Mutating a minibinder against signal peptidase I

The target is signal peptidase I from Pseudomonadota: MRTITRFLARNKGFITFMLCMIMFRSAVADWNVVPTGSMQPTIEIGDRIFVDKAAYDLRLPLTHISLLHLADPLRGDIVVLDSHTANERLVKRVIGLPGDVVAMHGNVLTINGRAASYASGIYSGIHDDLQNPARYEIERYGAMHHAIRLSVNWPSPASNFGPVKVPPNQYLLLGDDRDNSMDSRYFGFFPRSEIVGRTRHLVASLDPEHHYLPRNERFGASLE

The starting minibinder is: SEEDLEAVQEEVRQIAMTRRQFAGITEPGDDTFDNLSDDDKRVVIKYLREKGDEKSKRFLAKHQ

The two are predicted to dock like this:
């Protein structure tokens, strides 16, 4: 018996486990580092998000082929997607569903003719408002509510748009850091097929500015 | 330069009028930066290389 075939036979339990683990992480659940701040303050740089890859579809492992439709993205979900248009993986919040009419004026969102409401955010106490001061608000629209980050002095060129109608099977996605996110306002609507999962929880958080020390208060935190 | 290259050509005409309002279009024209397209010059060269400032690096080294 060749050495390789003997090794495989002796370790087939471990090899099977590793293959199952690869399939699980491909189709069911994973965790990712978040490299940008476009979802601040909800997701900070250094956070690791838990990705539920079975939230919407059961897919053939290692592919984007949907074998079974399980659910559709809801307004307010935070999704992970592989965007062909942006040529990168993105993490953004679902704002517009298929058929919605969405507009934004002065960073105030209107969906289907109804404006979202805004209240001062609990994230006050930010101590570095030096060059680009930010303010935080809680955005509410129906059952959707979450913090957003706004630039005080320098709203982005994307702070006004629409109205636009979301086409079938496509979504309007925005980052929570509204003036610092390249999202649908730049790339257009995103096809449902590019959405690979949903995140609702952090797994871990390391502070890249303090030697990657753990941010204990963020471990396991809910992202709503 | 002059008025910070017209405030980065008015943030490239508000990113090509929010990419022709998510491609429902409605007409106007000439969003300059050499009359865009090539996917609105690769989304205004990925928004001026993710806003690397110095007036977006001197408006991408003068339209290159």
């Amino acid at each position: 018996m060749r050495t390789i075939t003997r090794f495989l036979a002796r370790n087939k339990g471990f090899i099977t486990f590793m293959l199952c683990m690869i399939m699980f992480r491909s189709a069911v659940a994973d965790w990712n580092v978040v490299p940008t701040g476009s979802m601040q303050p909800t997701i900070e740089i250094g956070d690791r998000i838990f990705v539920d890859k079975a939230a919407y579809d059961l897919r053939l492992p290692l592919t984007h082929i949907s074998l079974l439709h399980l659910a559709d993205p809801l307004r307010g979900d935070i999704v992970v997607l592989d965007s062909h248009t942006a040529n990168e993986r993105l993490v953004k919040r679902v704002i517009g569903l298929p058929g919605d009419v969405v507009a934004m004026h002065g960073n105030v969102l209107t969906i289907n003719g109804r404006a979202a409401s805004y209240a001062s955010g609990i994230y006050s106490g930010i101590h570095d408002d030096l060059q680009n001061p930010a303010r935080y608000e809680i955005e509410r629209y129906g059952a959707m509510h979450h913090a957003i980050r706004l630039s005080v002095n320098w709203p982005s060129p994307a702070s006004n748009f629409g109205p636009v109608k979301v086409p079938p099977n496509q979504y309007l996605l925005l980052g929570d850091d509204r003036d610092n996110s390249m999202d649908s306002r730049y790339f257009g609507f995103f096809p449902r097929s590019e959405i690979v999962g949903r995140t609702r929880h952090l797994v871990a958080s390391l502070d890249p500015e303090h030697h990657y020390l753990p941010r204990n208060e963020r471990f396991g935190a809910s992202l709503e | 330069s002059e008025e910070d290259l017209e405030a980065v050509q008015e943030e490239v005409r508000q990113i090509a009028m929010t990419r022709r309002q998510f491609a429902g279009i409605t007409e106007p024209g000439d969003d300059t930066f050499d009359n865009l397209s090539d996917d609105d010059k690769r989304v205004v060269i990925k928004y001026l290389r993710e806003k690397g400032d110095e007036k977006s690096k001197r408006f991408l080294a003068k339209h290159q």

Every structure and binding outcome here is a computational prediction rather than a measurement.

Q: Judge the binder variant E11L, R19H, Q21I, Y47M: does binding drop from the starting design?

A: Yes, predicted binding drops sharply. In the starting binder, Arg19 and Gln21 hydrogen-bond to the target's backbone at Tyr186 and Gly162, respectively. Binder Glu11 touches target Pro157, and binder Tyr47 rests against target Pro157, Met182 and Tyr186. The variant cannot be placed reliably, so losing these contacts is only a plausible explanation.

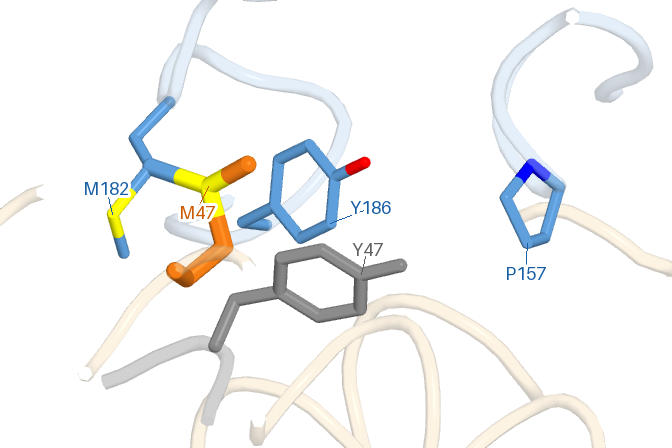
Y47M beside target Pro157, Met182 and Tyr186, with the old side chain gray, the new one orange and target residues blue. In every panel, a dashed line is a polar contact in that particular model; some don't hold up in repeat predictions, and the text doesn't count them.

Q: Would you expect E11F, V43I and Y47L to destabilise the complex?

A: Yes, it is likely much less stable, and no dependable binding mode emerges. Binder Val43 originally sits against target Tyr186 and Phe187. Isoleucine may crowd that spot, while leucine at 47 gives up a ring suited to this aromatic surface.

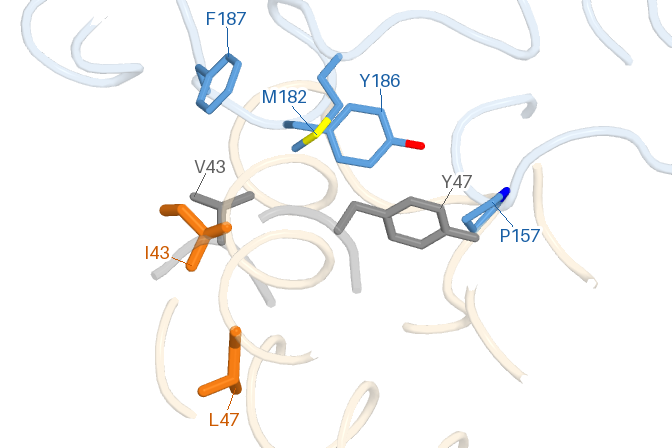
Y47L and V43I, laid onto the earlier pose, near target Pro157, Met182, Tyr186 and Phe187.

Q: Should I prioritize I15F, F22E and E50Q when choosing which binders to make?

A: No, predicted binding falls steeply, leaving the binder's position uncertain. Phe22, on its first helix, normally nestles among target residues including Phe161, Val164, Leu172 and Phe189. Burying glutamate's charge in such an oily pocket would probably be costly.

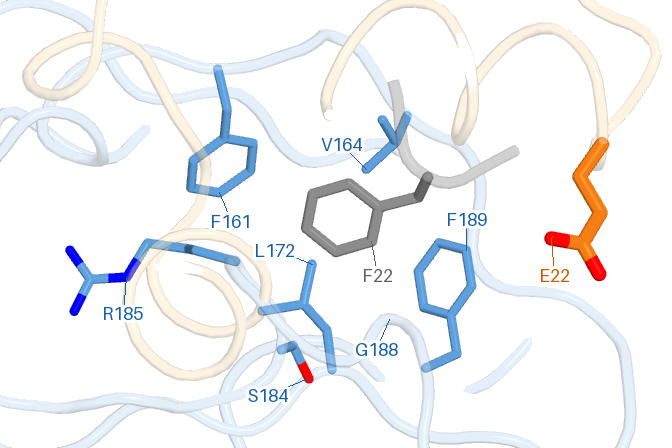
F22E, laid onto the earlier pose, among target Phe161, Val164, Leu172 and Phe189.

Q: Compared with the best design so far, does the Q21V, F22Y, E50M version bind better?

A: No, modelled binding declines greatly, with no trustworthy structure of the complex. Valine at binder position 21 cannot make a side-chain hydrogen bond, and tyrosine's hydroxyl may fit the pocket poorly. The starting design stays in place.

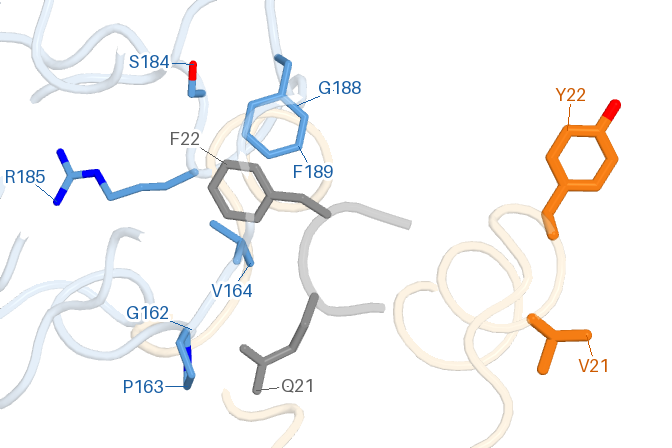
F22Y and Q21V, laid onto the earlier pose, near target Gly162, Val164 and Phe189.

Q: Judge the A7E, M17R, T18V, R19N variant: does binding drop?

A: No, predicted binding climbs, and this becomes the best design so far. On the binder's first helix, Thr18 touched target Phe161 and Arg185, whereas Val18 lies against target Tyr186, Phe187 and Gly188. Trading a hydroxyl for a methyl plausibly suits that aromatic stretch. Binder Asn19 gives up arginine's hydrogen bond and only grazes target Arg185, while positions 7 and 17 make no lasting contact.

The binder also shifts. Its Glu11 and Ile15 leave target Pro157, its Arg42 arrives there, and its Gln21 reaches target Phe189. Binder Phe22 gains a backbone-to-backbone hydrogen bond with target Gly162. No single mutation can claim the gain, and all four carry forward.

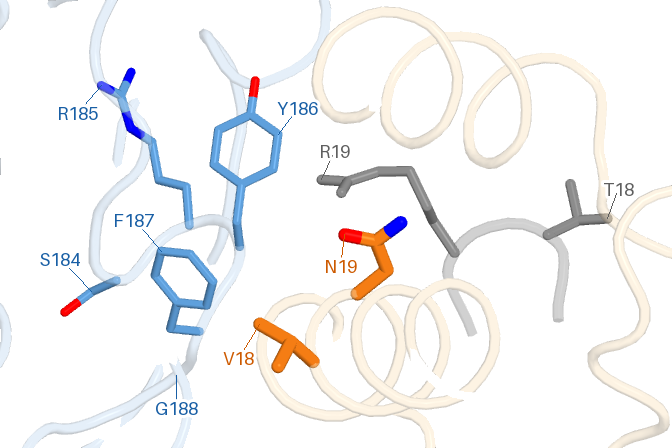
T18V and R19N, with the old binder laid onto the new pose, beside target Arg185, Tyr186, Phe187 and Gly188.

Q: Would you expect Q14Y, V18W and N19K to destabilise this new complex?

A: Yes, severe destabilisation is predicted, with no clear docking position. Binder Gln14 had touched target Thr85, and binder Val18 had sat against the loop carrying target Tyr186. Tryptophan may be too bulky there.

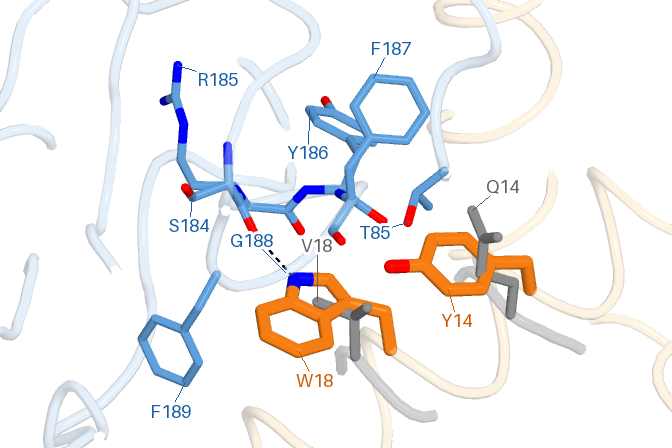
V18W and Q14Y near target Thr85, Tyr186, Phe187 and Gly188.

Q: Should I prioritize N19Y, F22E, R42Y and E50K?

A: No, expected binding is far weaker, and the new contacts are unresolved. This step again swaps the binder's pocket-filling ring for a charge. It also replaces binder Arg42 and Glu50, which touched target Pro157 and Met182, respectively.

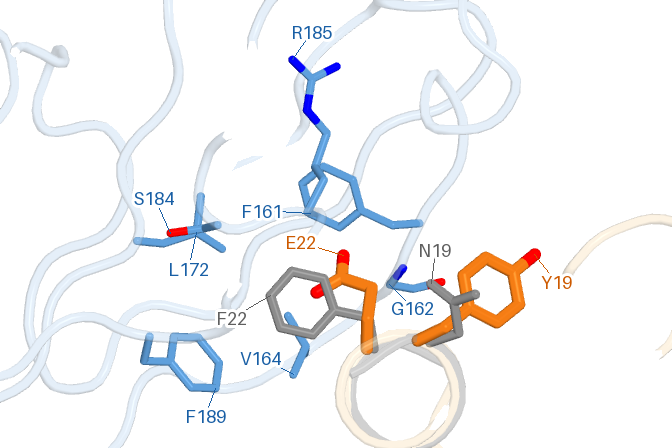
F22E and N19Y, laid onto the earlier pose, near target Phe161, Val164, Leu172 and Arg185.

Q: Does the Q21R, R42Y, Y47M version improve on the best design so far?

A: No, computed binding declines heavily, and the binder has no convincing placement. Tyr47, on its second helix, had met target Met182, Tyr186 and Phe187. Flexible methionine may be a poor substitute for that flat ring, though positions 21 and 42 also touched the target.

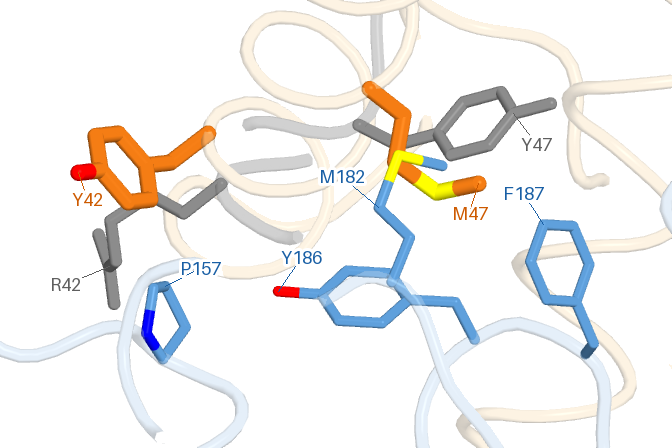
Y47M and R42Y beside target Pro157, Met182, Tyr186 and Phe187.

Q: Judge the Q14N, I15F, F22L, K46I variant: does binding drop?

A: Yes, it is predicted to plunge, with no reliable geometry to inspect. Binder Lys46 had hydrogen-bonded to target Asn180 and the backbone of target Asp179, which isoleucine's side chain cannot do. Leucine at 22 may also leave the pocket underfilled.

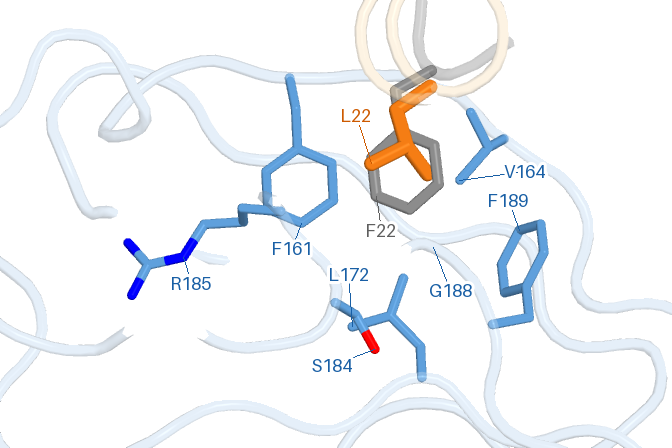
F22L among target Phe161, Val164, Leu172 and Phe189.

Q: Would you expect N19R, P28D and F33W to destabilise the complex?

A: Yes, it is likely destabilised. Restored binder Arg19 regains its hydrogen bond to the backbone of target Tyr186, and the binder shifts: its Glu11 and Ile15 recover their starting contacts, while its Val18 loses target Tyr186, Phe187 and Gly188. Neither loop mutation makes steady contact, so arginine may be drawing the binder toward its earlier, poorer arrangement. An added hydrogen bond need not be a net gain.

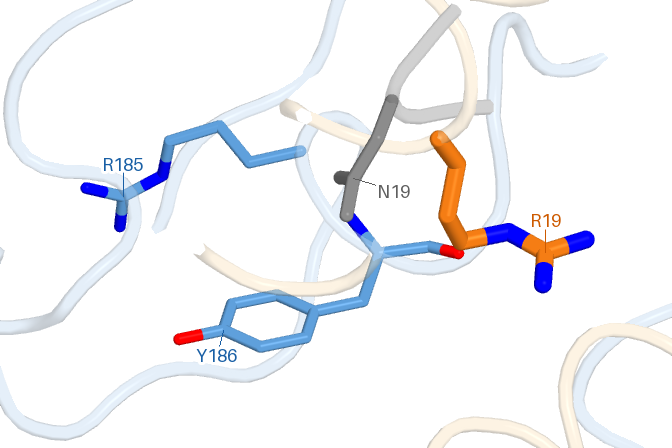
N19R beside target Arg185 and Tyr186.

Q: Should I prioritize R13K, V18L, N35D and H63R?

A: No, predicted binding falls a long way, and the docking becomes uncertain. Of the binder residues replaced, only Val18 had steady target contact. That makes leucine's extra bulk the leading suspect.

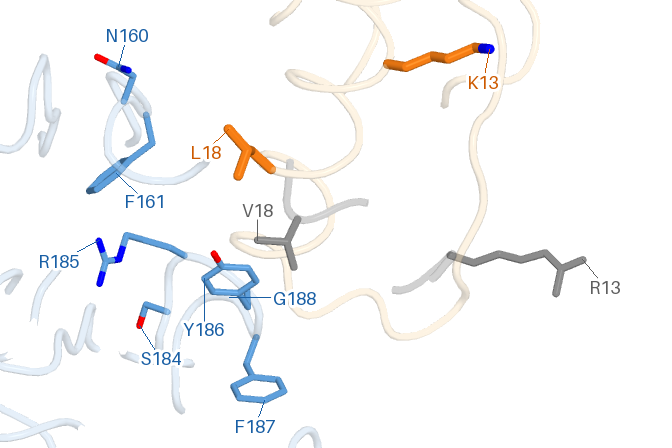
V18L and R13K, with target Phe161, Arg185, Tyr186 and Phe187.

Q: Compared with the best design so far, does the I15V, T32E, R58K version bind better?

A: Yes, predicted binding improves, and all three mutations carry forward. Binder Ile15 only brushed target Tyr186, whereas the smaller Val15 settles against it. Binder Phe22 adds contact with target Arg185, while binder Gln21 eases off target Phe189. Positions 32 and 58 make no steady contact, so a snugger fit at 15 is a reasonable, though unisolated, explanation.

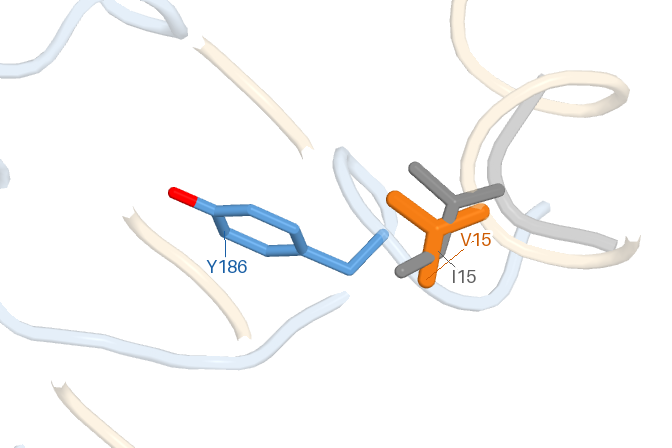
I15V beside target Tyr186.

Q: Judge the V18I, R42M, K46E variant: does binding drop?

A: Yes, computed binding drops greatly. Binder Ile18 and Met42 keep their predecessors' partners. Binder Glu46 still touches target Pro157 but loses the hydrogen bonds to target Asp179 and Asn180, and its negative charge may be unwelcome near that aspartate. Binder Gln14 also leaves target Thr85.

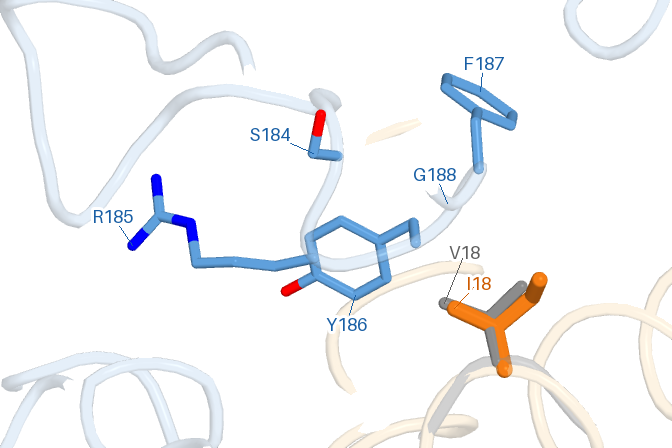
V18I against target Tyr186, Phe187 and Gly188.

Q: Would you expect A23K, P28E and E50D to destabilise the complex?

A: No, stability likely stays about the same, and the mutations are not kept. Binder Glu50 lay against target Asn180 and Met182, which the shorter Asp50 scarcely reaches. Binder Gln14 loses target Thr85, and positions 23 and 28 remain without steady contact. The weakened contacts seem to matter little.

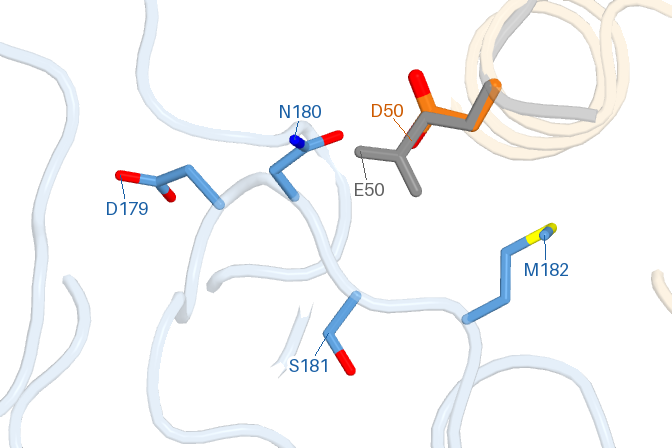
E50D near target Asp179, Asn180 and Met182.

Q: Should I prioritize Q14L, R42Y and E50K?

A: No, modelled binding falls sharply. Binder Leu14 and Tyr42 still meet target Thr85 and Pro157, respectively. Binder Lys50 now hydrogen-bonds to target Asn180 and the Asp179 backbone, while binder Lys46 loses those very bonds. The two lysines may be competing for one site.

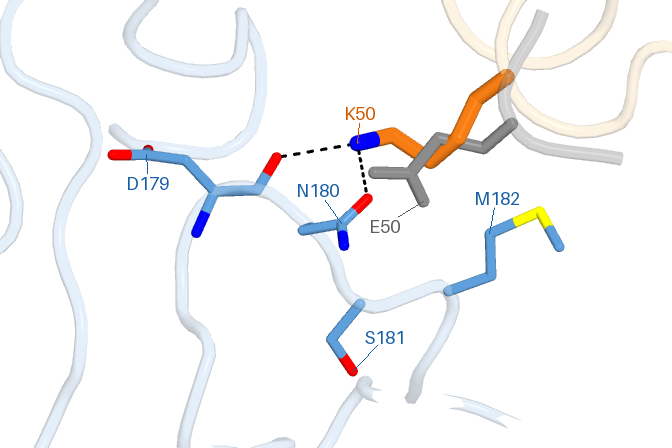
E50K near target Asp179, Asn180 and Met182.

Q: Does the V18W, F22M, V43L version improve on the best design so far?

A: No, predicted binding is much poorer, with no credible bound arrangement. All three binder positions remain hydrophobic, which suggests that shape matters too. This step adds bulk at 18 and 43, both against target Tyr186, and removes the ring from the pocket.

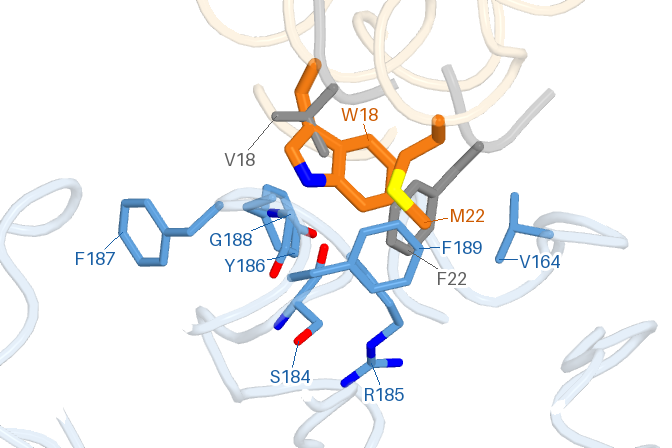
F22M and V18W near target Val164, Tyr186, Phe187 and Phe189.

Q: Judge the Q21N, F22V, R42K variant: does binding drop?

A: Yes, a large drop is predicted, and the binder sits differently. Its Val22 keeps target Phe161, Val164 and Arg185 but loses others, including Leu172, Phe189 and the Gly162 hydrogen bond. Binder Lys42 leaves target Pro157. Binder Asn21 gains hydrogen bonds to the target's backbone at Arg185 and Tyr186, apparently too little to compensate.

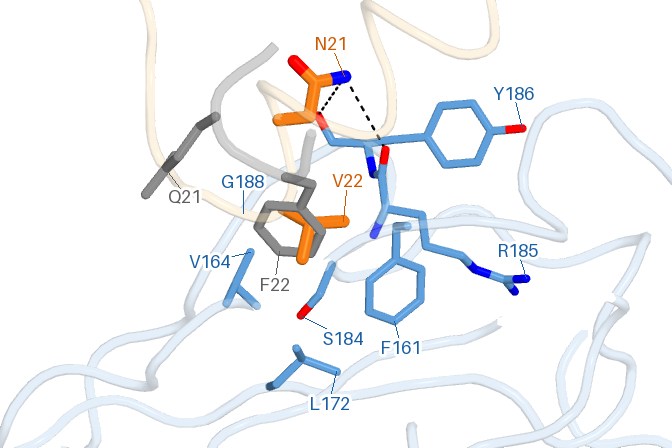
F22V and Q21N near target Phe161, Val164, Arg185 and Tyr186.

Q: Would you expect F22M, R42K, Y47H and E50Q to destabilise the complex?

A: Yes, it is likely far less stable. Binder Met22 keeps the backbone hydrogen bond but otherwise touches only target Phe161 and Phe189. Binder His47 loses target Met182, and binder Gln50 and Lys46 both lose target Asn180. Thinner contact along both helices probably explains the decline.

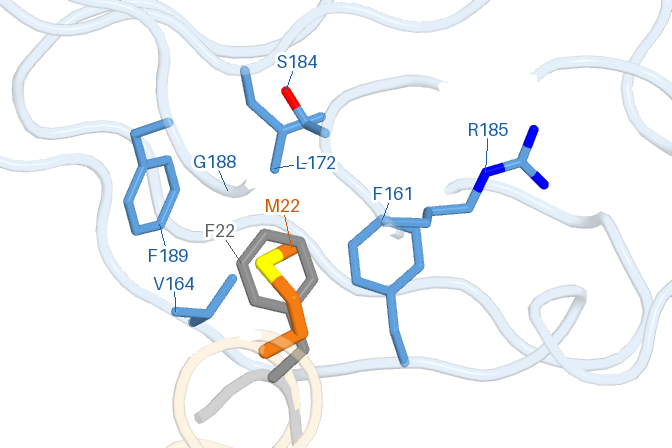
F22M among target Phe161, Val164, Leu172 and Phe189.

The best design overall comes from step 12 and carries A7E, I15V, M17R, T18V, R19N, T32E and R58K. It is predicted to bind far better than the start, with a confidently modelled interface.

Its sequence is: SEEDLEEVQEEVRQVARVNRQFAGITEPGDDEFDNLSDDDKRVVIKYLREKGDEKSKKFLAKHQ

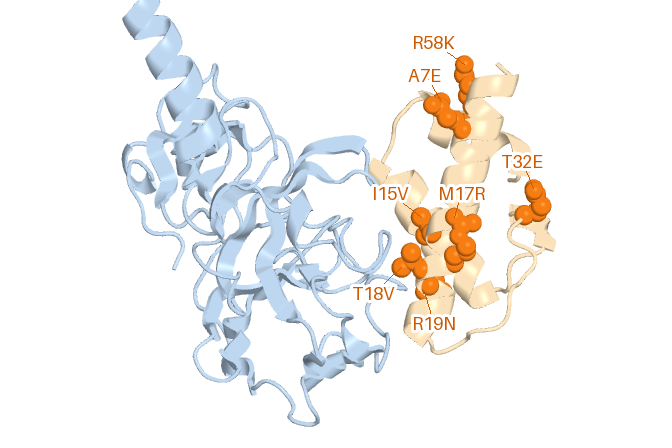
The final complex, with the target pale blue, the binder pale orange and side chains that differ from the start as orange spheres.

What does this target want from a binder? Every step changes several residues, so preferences at single positions are inferences. On the binder's first helix, the predictions favor phenylalanine at 22, filling the pocket lined by target Phe161, Val164, Leu172 and Phe189. They also favor compact valines at 15 and 18 against the target's Tyr186 loop, and asparagine over arginine at 19.

On the binder's second helix, they favor Arg42 and Val43 against target Pro157, and the aromatic Tyr47 across target Met182, Tyr186 and Phe187. Binder Lys46 supplies hydrogen bonds to target Asn180 and the Asp179 backbone, while either acidic residue seems acceptable at binder position 50.

The predictions argue against replacing binder Phe22, Lys46 or Tyr47, enlarging the valines at 15, 18 and 43, or placing a rival lysine at 50. What they favor is a close fit, with aromatic rings where the target has room and small hydrophobic side chains where it does not.